A binder for this site on a cupin domain-containing protein from Methanospirillum has to cover a largely nonpolar surface of strands and loops. Aromatic and aliphatic side chains there offer burial from water, but polar groups lie among them, and burying these without partners carries a cost.

Target: MSSTLEKTTIFFPEQVVHADDMPWYSPPGWKGVFLKDLIGENQTYGKFSYHLVRVQENCEVPLHSHDTQWEWNAILGGNGTFTLDKKEISVSKGQTLVTPPGVSHIIRAGNRDIVLLAMFVPPLG

Starting minibinder: DSFFKLIFDFEDDEELTDAINYMQSADEDFLELFEAYQDNGGSEEFAEENKDLLSEIFEAKGEAADALVEYQKKH

The binder consisted of an N-terminal loop and two helices, and each step applied substitutions to the best design so far. All structures and binding effects described here were computed, and none was measured experimentally.

## Step 1: S2W/L54I

S2W/L54I left predicted binding unchanged. Binder W2 packed only against target G94, which serine had grazed. In the second helix, I54 sat closer than leucine to target F11 and F12 and reached P13, but other contacts with F11 and P13 lapsed, perhaps offsetting this.

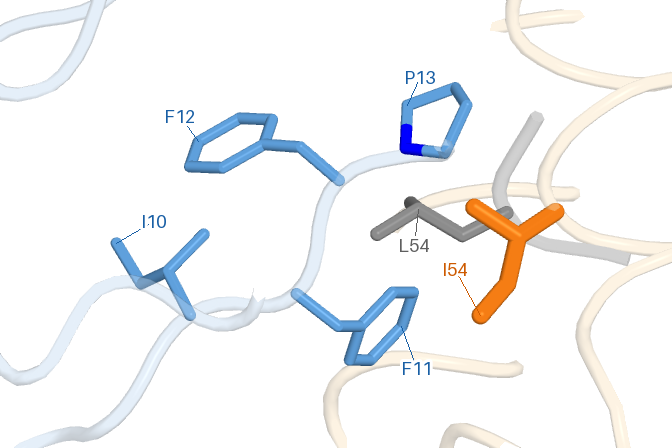
L54I beside target I10, F11, F12 and P13, with the old side chain gray, the new one orange and target residues blue. In every panel, a dashed line is a polar contact in that particular model; some don't hold up in repeat predictions, and the text doesn't count them.

## Step 2: I20P/K61V

With I20P/K61V, predicted affinity fell sharply, and no reliable pose emerged. Binder I20 had rested on target W70 and W72, while K61 had lain against target F48 and Y50, hydrogen bonding to the latter. Proline could disrupt the first helix, and valine lacks lysine's reach and amino group; either might have been responsible.

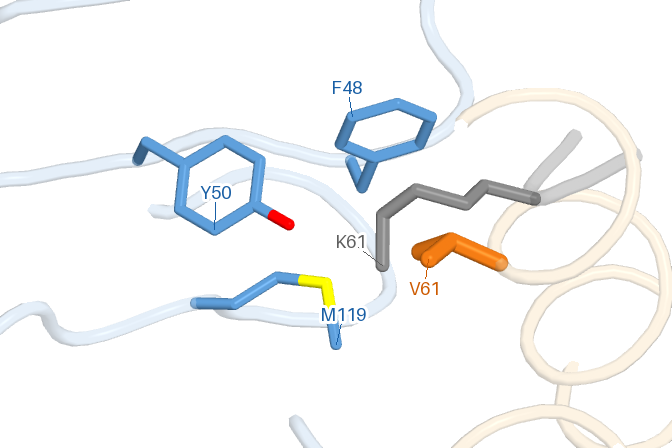
K61V, with the variant laid onto the earlier pose, near target F48, Y50 and M119.

## Step 3: S2W/F3E

S2W/F3E was predicted to stabilize the complex and was carried forward. Binder W2 now spread over target A74, I75, G94, Q95 and T96. E3 retained phenylalanine's backbone hydrogen bonds to target G94 and T96 and added a hydrogen bond to Q95. Since W2 had brought no gain alongside L54I, glutamate may have helped the indole settle into place.

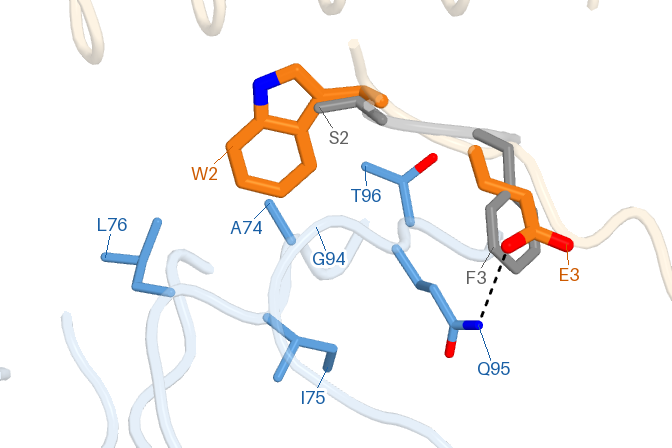
S2W/F3E beside target A74, I75, L76, G94, Q95 and T96.

## Step 4: D27H/L54A

After D27H/L54A, predicted affinity was about the same. In the first helix, H27 preserved aspartate's hydrogen bond to target Y50 and added packing on Y50, W72 and M119. Binder A54 touched target F11 where leucine had touched F12. This rearrangement brought no net benefit.

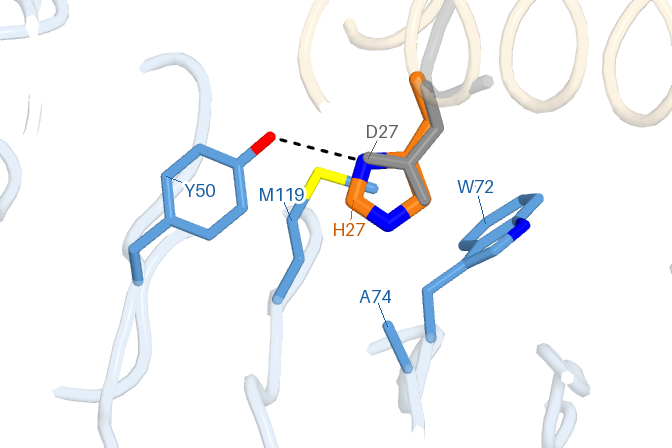
D27H near target Y50, W72, A74 and M119.

## Step 5: E48I/L68I

E48I/L68I made no appreciable difference to predicted binding. Binder position 48 lost its contact with target F11, while I68 covered target W70, W72 and V121 as leucine had. That nonpolar patch apparently accepted either isomer.

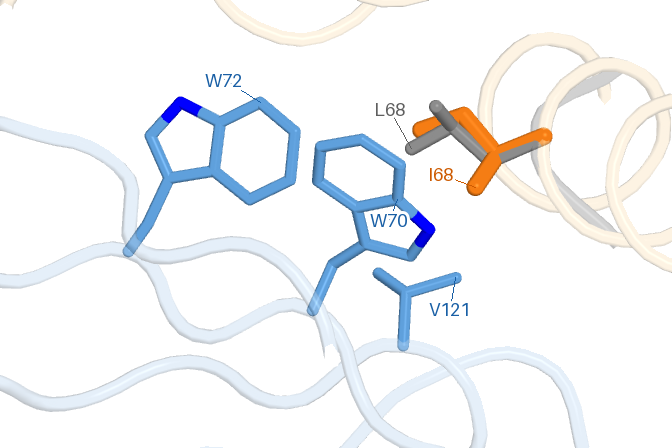
L68I against target W70, W72 and V121.

## Step 6: A65P

A65P was predicted to destabilize the complex. Alanine had fitted against target K47 and V121, whereas proline held no lasting contact. Lacking a backbone amide hydrogen, proline probably distorted the second helix; the first also lost some packing on target W72 and M119.

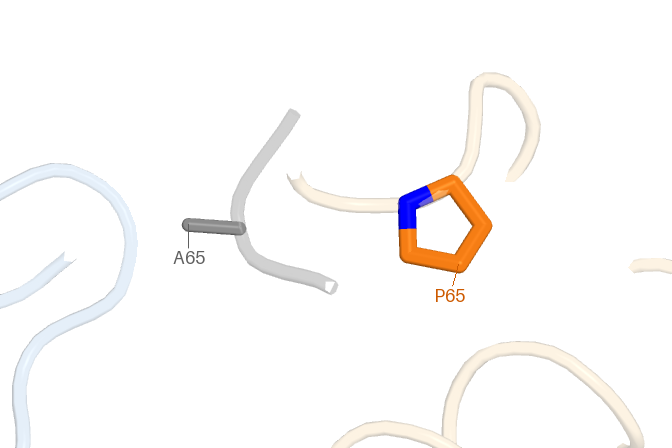
A65P, with the old binder laid onto the new pose and no target residue near enough to draw.

## Step 7: D27L

D27L left predicted affinity level. Leucine traded the hydrogen bond to target Y50 for packing on W72 and M119, while binder I20 lost contact with target W72. The hydrogen bond thus appeared replaceable.

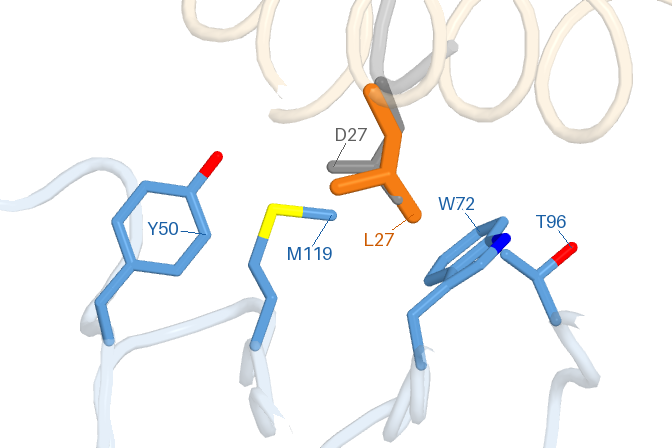
D27L near target Y50, W72, T96 and M119.

## Step 8: W2S/S55K

For W2S/S55K, predicted binding was reduced. Serine gave up the indole's broad footprint and merely brushed target G94. Binder K55 found no steady partner, although S55 had itself only skimmed target P13. Removing tryptophan was the likelier cause, but it was not tested alone.

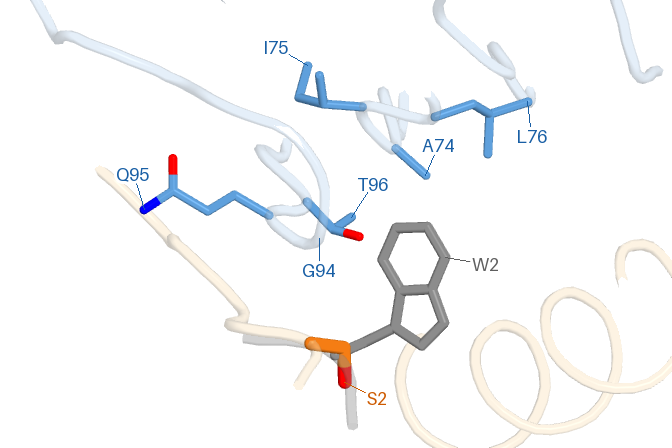
W2S beside target A74, I75, L76, G94, Q95 and T96.

## Step 9: F8Y

F8Y had a neutral effect on predicted affinity. The ring, in the binder's loop, remained on target L84, P100 and V103, and tyrosine added a hydrogen bond to D85. Such a bond may only have repaid the cost of displacing water.

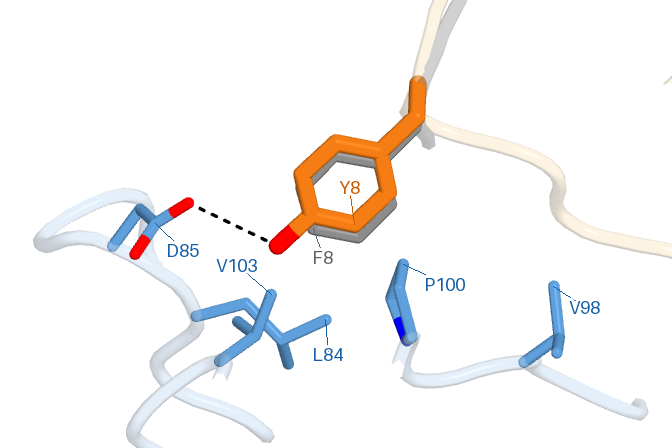
F8Y among target L84, D85, V98, P100 and V103.

## Step 10: E3Y/D66W

E3Y/D66W was predicted to destabilize the complex severely. Binder Y3 lost the hydrogen bonds to target Q95 and T96, and neighbouring W2 withdrew from target A74, Q95 and T96. In the second helix, W66 forfeited aspartate's salt bridge to target K47 and found no replacement. Polar anchors thus failed at both ends of the binder, and their shares of the loss could not be separated.

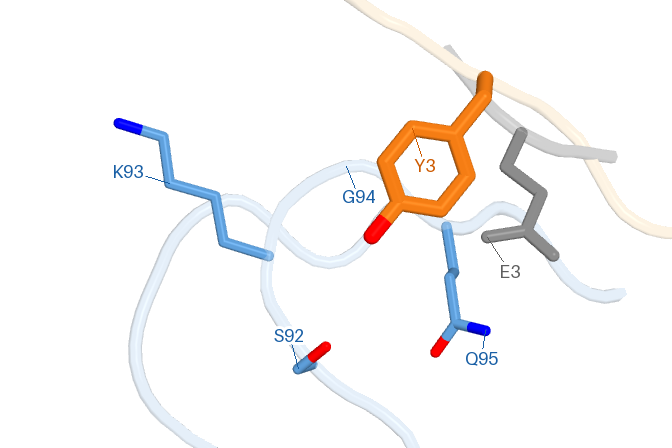
E3Y near target S92, K93, G94 and Q95.

## Step 11: E44S/A47V

Following E44S/A47V, predicted binding was unchanged. Binder position 44 lost contact with target T9, while V47 kept alanine's contact with target F11 and extended to V16. This part of the second helix seemed to have room to spare.

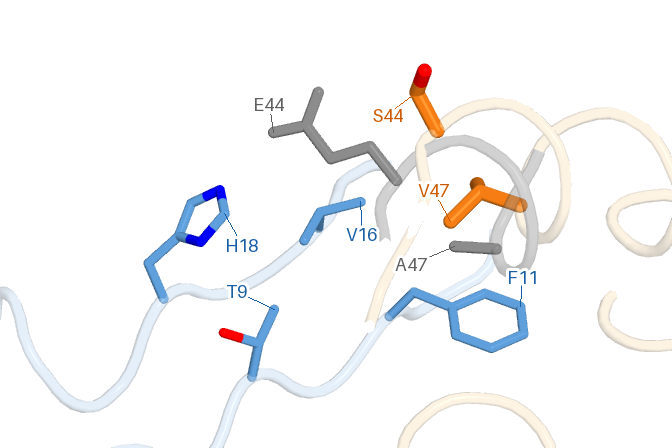
E44S/A47V near target T9, F11, V16 and H18.

## Step 12: E44K/E48A

E44K/E48A neither raised nor lowered predicted affinity appreciably. Binder K44 and A48 touched target T9 and F11 respectively, as the glutamates had. Negative charge therefore seemed unimportant here.

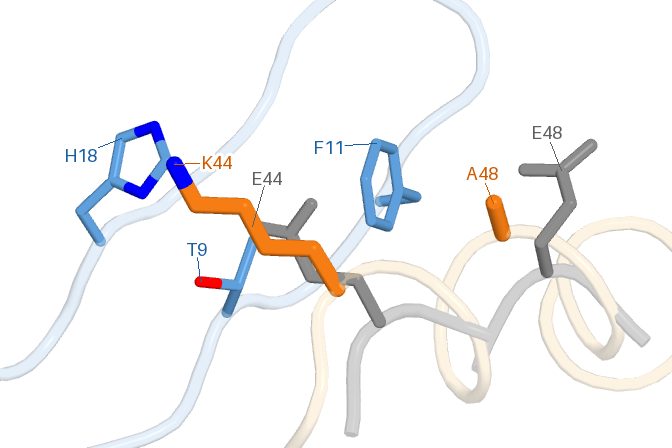
E44K/E48A near target T9, F11 and H18.

## Step 13: F58M/L68F

With F58M/L68F, predicted affinity decreased. Binder M58 kept target F12 and F48 but lost I39 and Y50. F68 stayed on target W70 and W72, but both it and binder A65 lost target V121. Methionine may have underfilled one hollow, or phenylalanine crowded another that had accepted leucine and isoleucine.

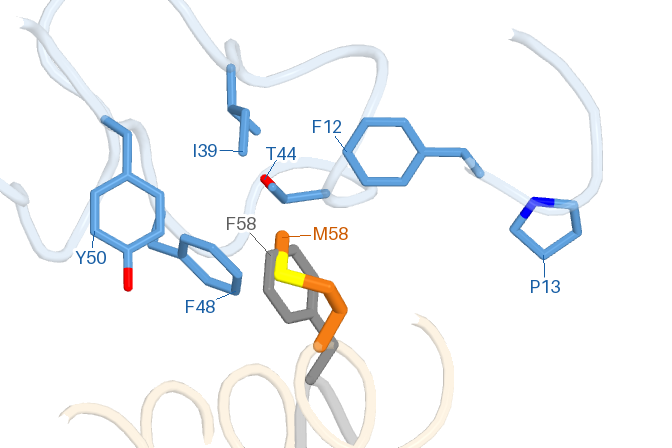
F58M among target F12, P13, I39, T44, F48 and Y50.

## Step 14: F10L/A47E

F10L/A47E produced no real shift in predicted binding. Leucine lost the marginal contact that binder F10 had made with target P100, and E47 touched target V16 instead of F11. Both positions appeared peripheral.

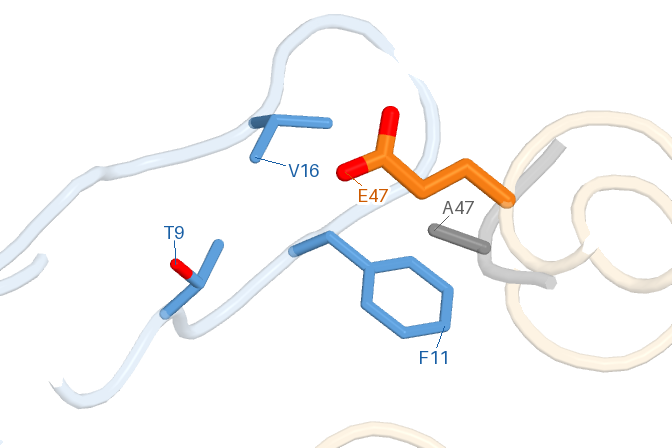
A47E near target T9, F11 and V16.

## Step 15: A65L

For A65L, predicted affinity was much lower. Leucine still touched target K47 and V121, but binder D66 lost its packing on target K47, and binder I20 its packing on target W72. The larger side chain probably wedged the helices away from a surface that alanine had fitted closely.

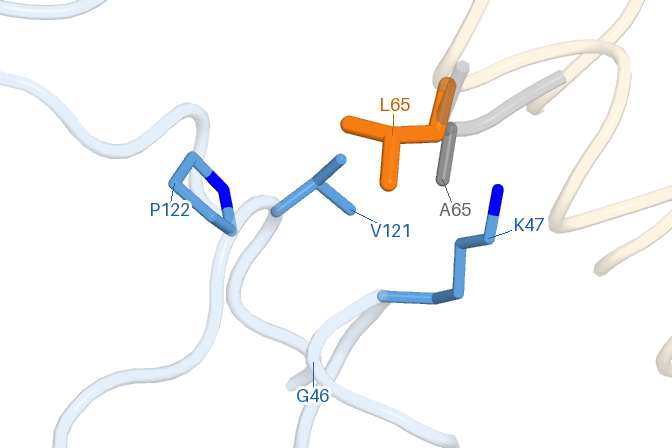
A65L beside target G46, K47, V121 and P122.

## Step 16: D27N

With D27N, predicted affinity increased, and the substitution was retained. Asparagine packed on target M119 and no longer hydrogen bonded to Y50. Shedding a charge beside nonpolar residues might have helped, but leucine had done that too, with similar contact changes and no gain. The contacts did not explain asparagine's advantage.

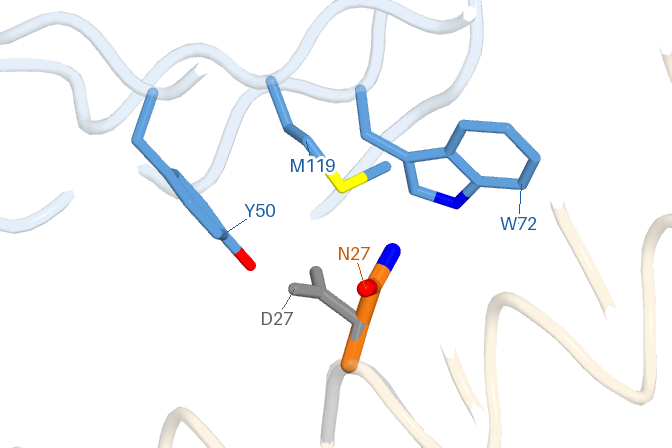
D27N near target Y50, W72 and M119.

## Step 17: S55R

S55R left predicted binding where it was. Arginine lay against target P13, which serine had scarcely reached, but this contact evidently added little, and the substitution was not kept.

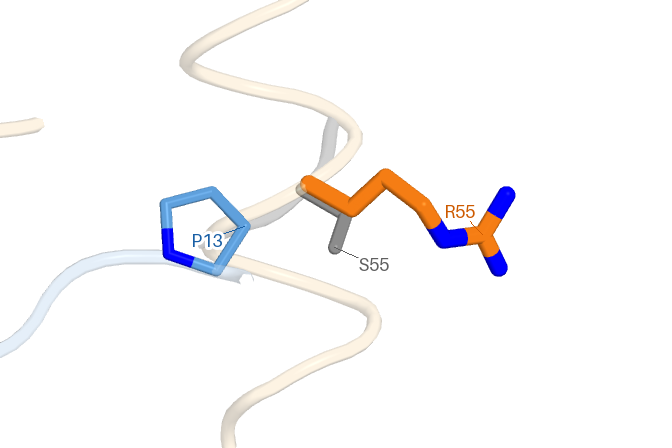
S55R beside target P13.

## What the target asks of a binder

The best design overall carried S2W/F3E/D27N. Its interface was modelled with confidence, and its predicted affinity was far higher than that of the starting design.

Final minibinder: DWEFKLIFDFEDDEELTDAINYMQSANEDFLELFEAYQDNGGSEEFAEENKDLLSEIFEAKGEAADALVEYQKKH

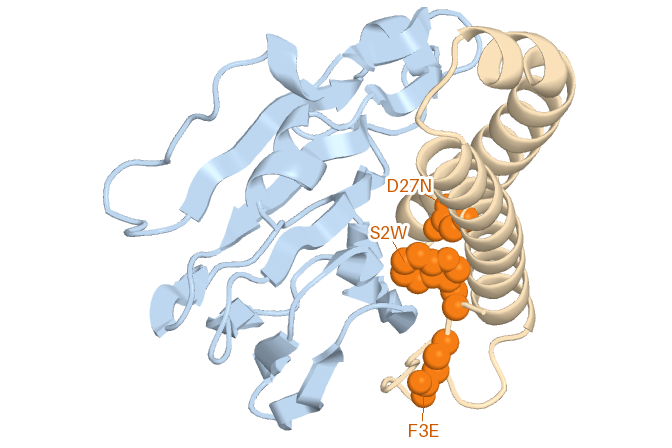
The final complex, with the target pale blue, the binder pale orange and side chains that differ from the start as orange spheres.

The predictions favored an N-terminal loop whose backbone paired with target G94 and T96. They favored tryptophan at binder position 2, covering target A74 to L76 and G94 to T96, together with glutamate at position 3, bonded to target Q95. Either phenylalanine or tyrosine served at binder position 8.

In the helices, the predictions favored a small residue at binder position 65, against target K47 and V121, and asparagine at 27, beside target M119. Evidence from paired substitutions also supported keeping binder I20 and a leucine or isoleucine at 68 on target W70, F58 among target F12, I39 and F48, K61 on target Y50, and D66 paired with target K47. Binder positions 10, 44, 47, 48 and 54 tolerated the changes tried, as did 55 when changed alone.

The predictions argued against proline within the helices, bulk at position 65, and exchanging the acidic pair E3 and D66 for aromatics. Extra contacts alone often left predicted binding unchanged.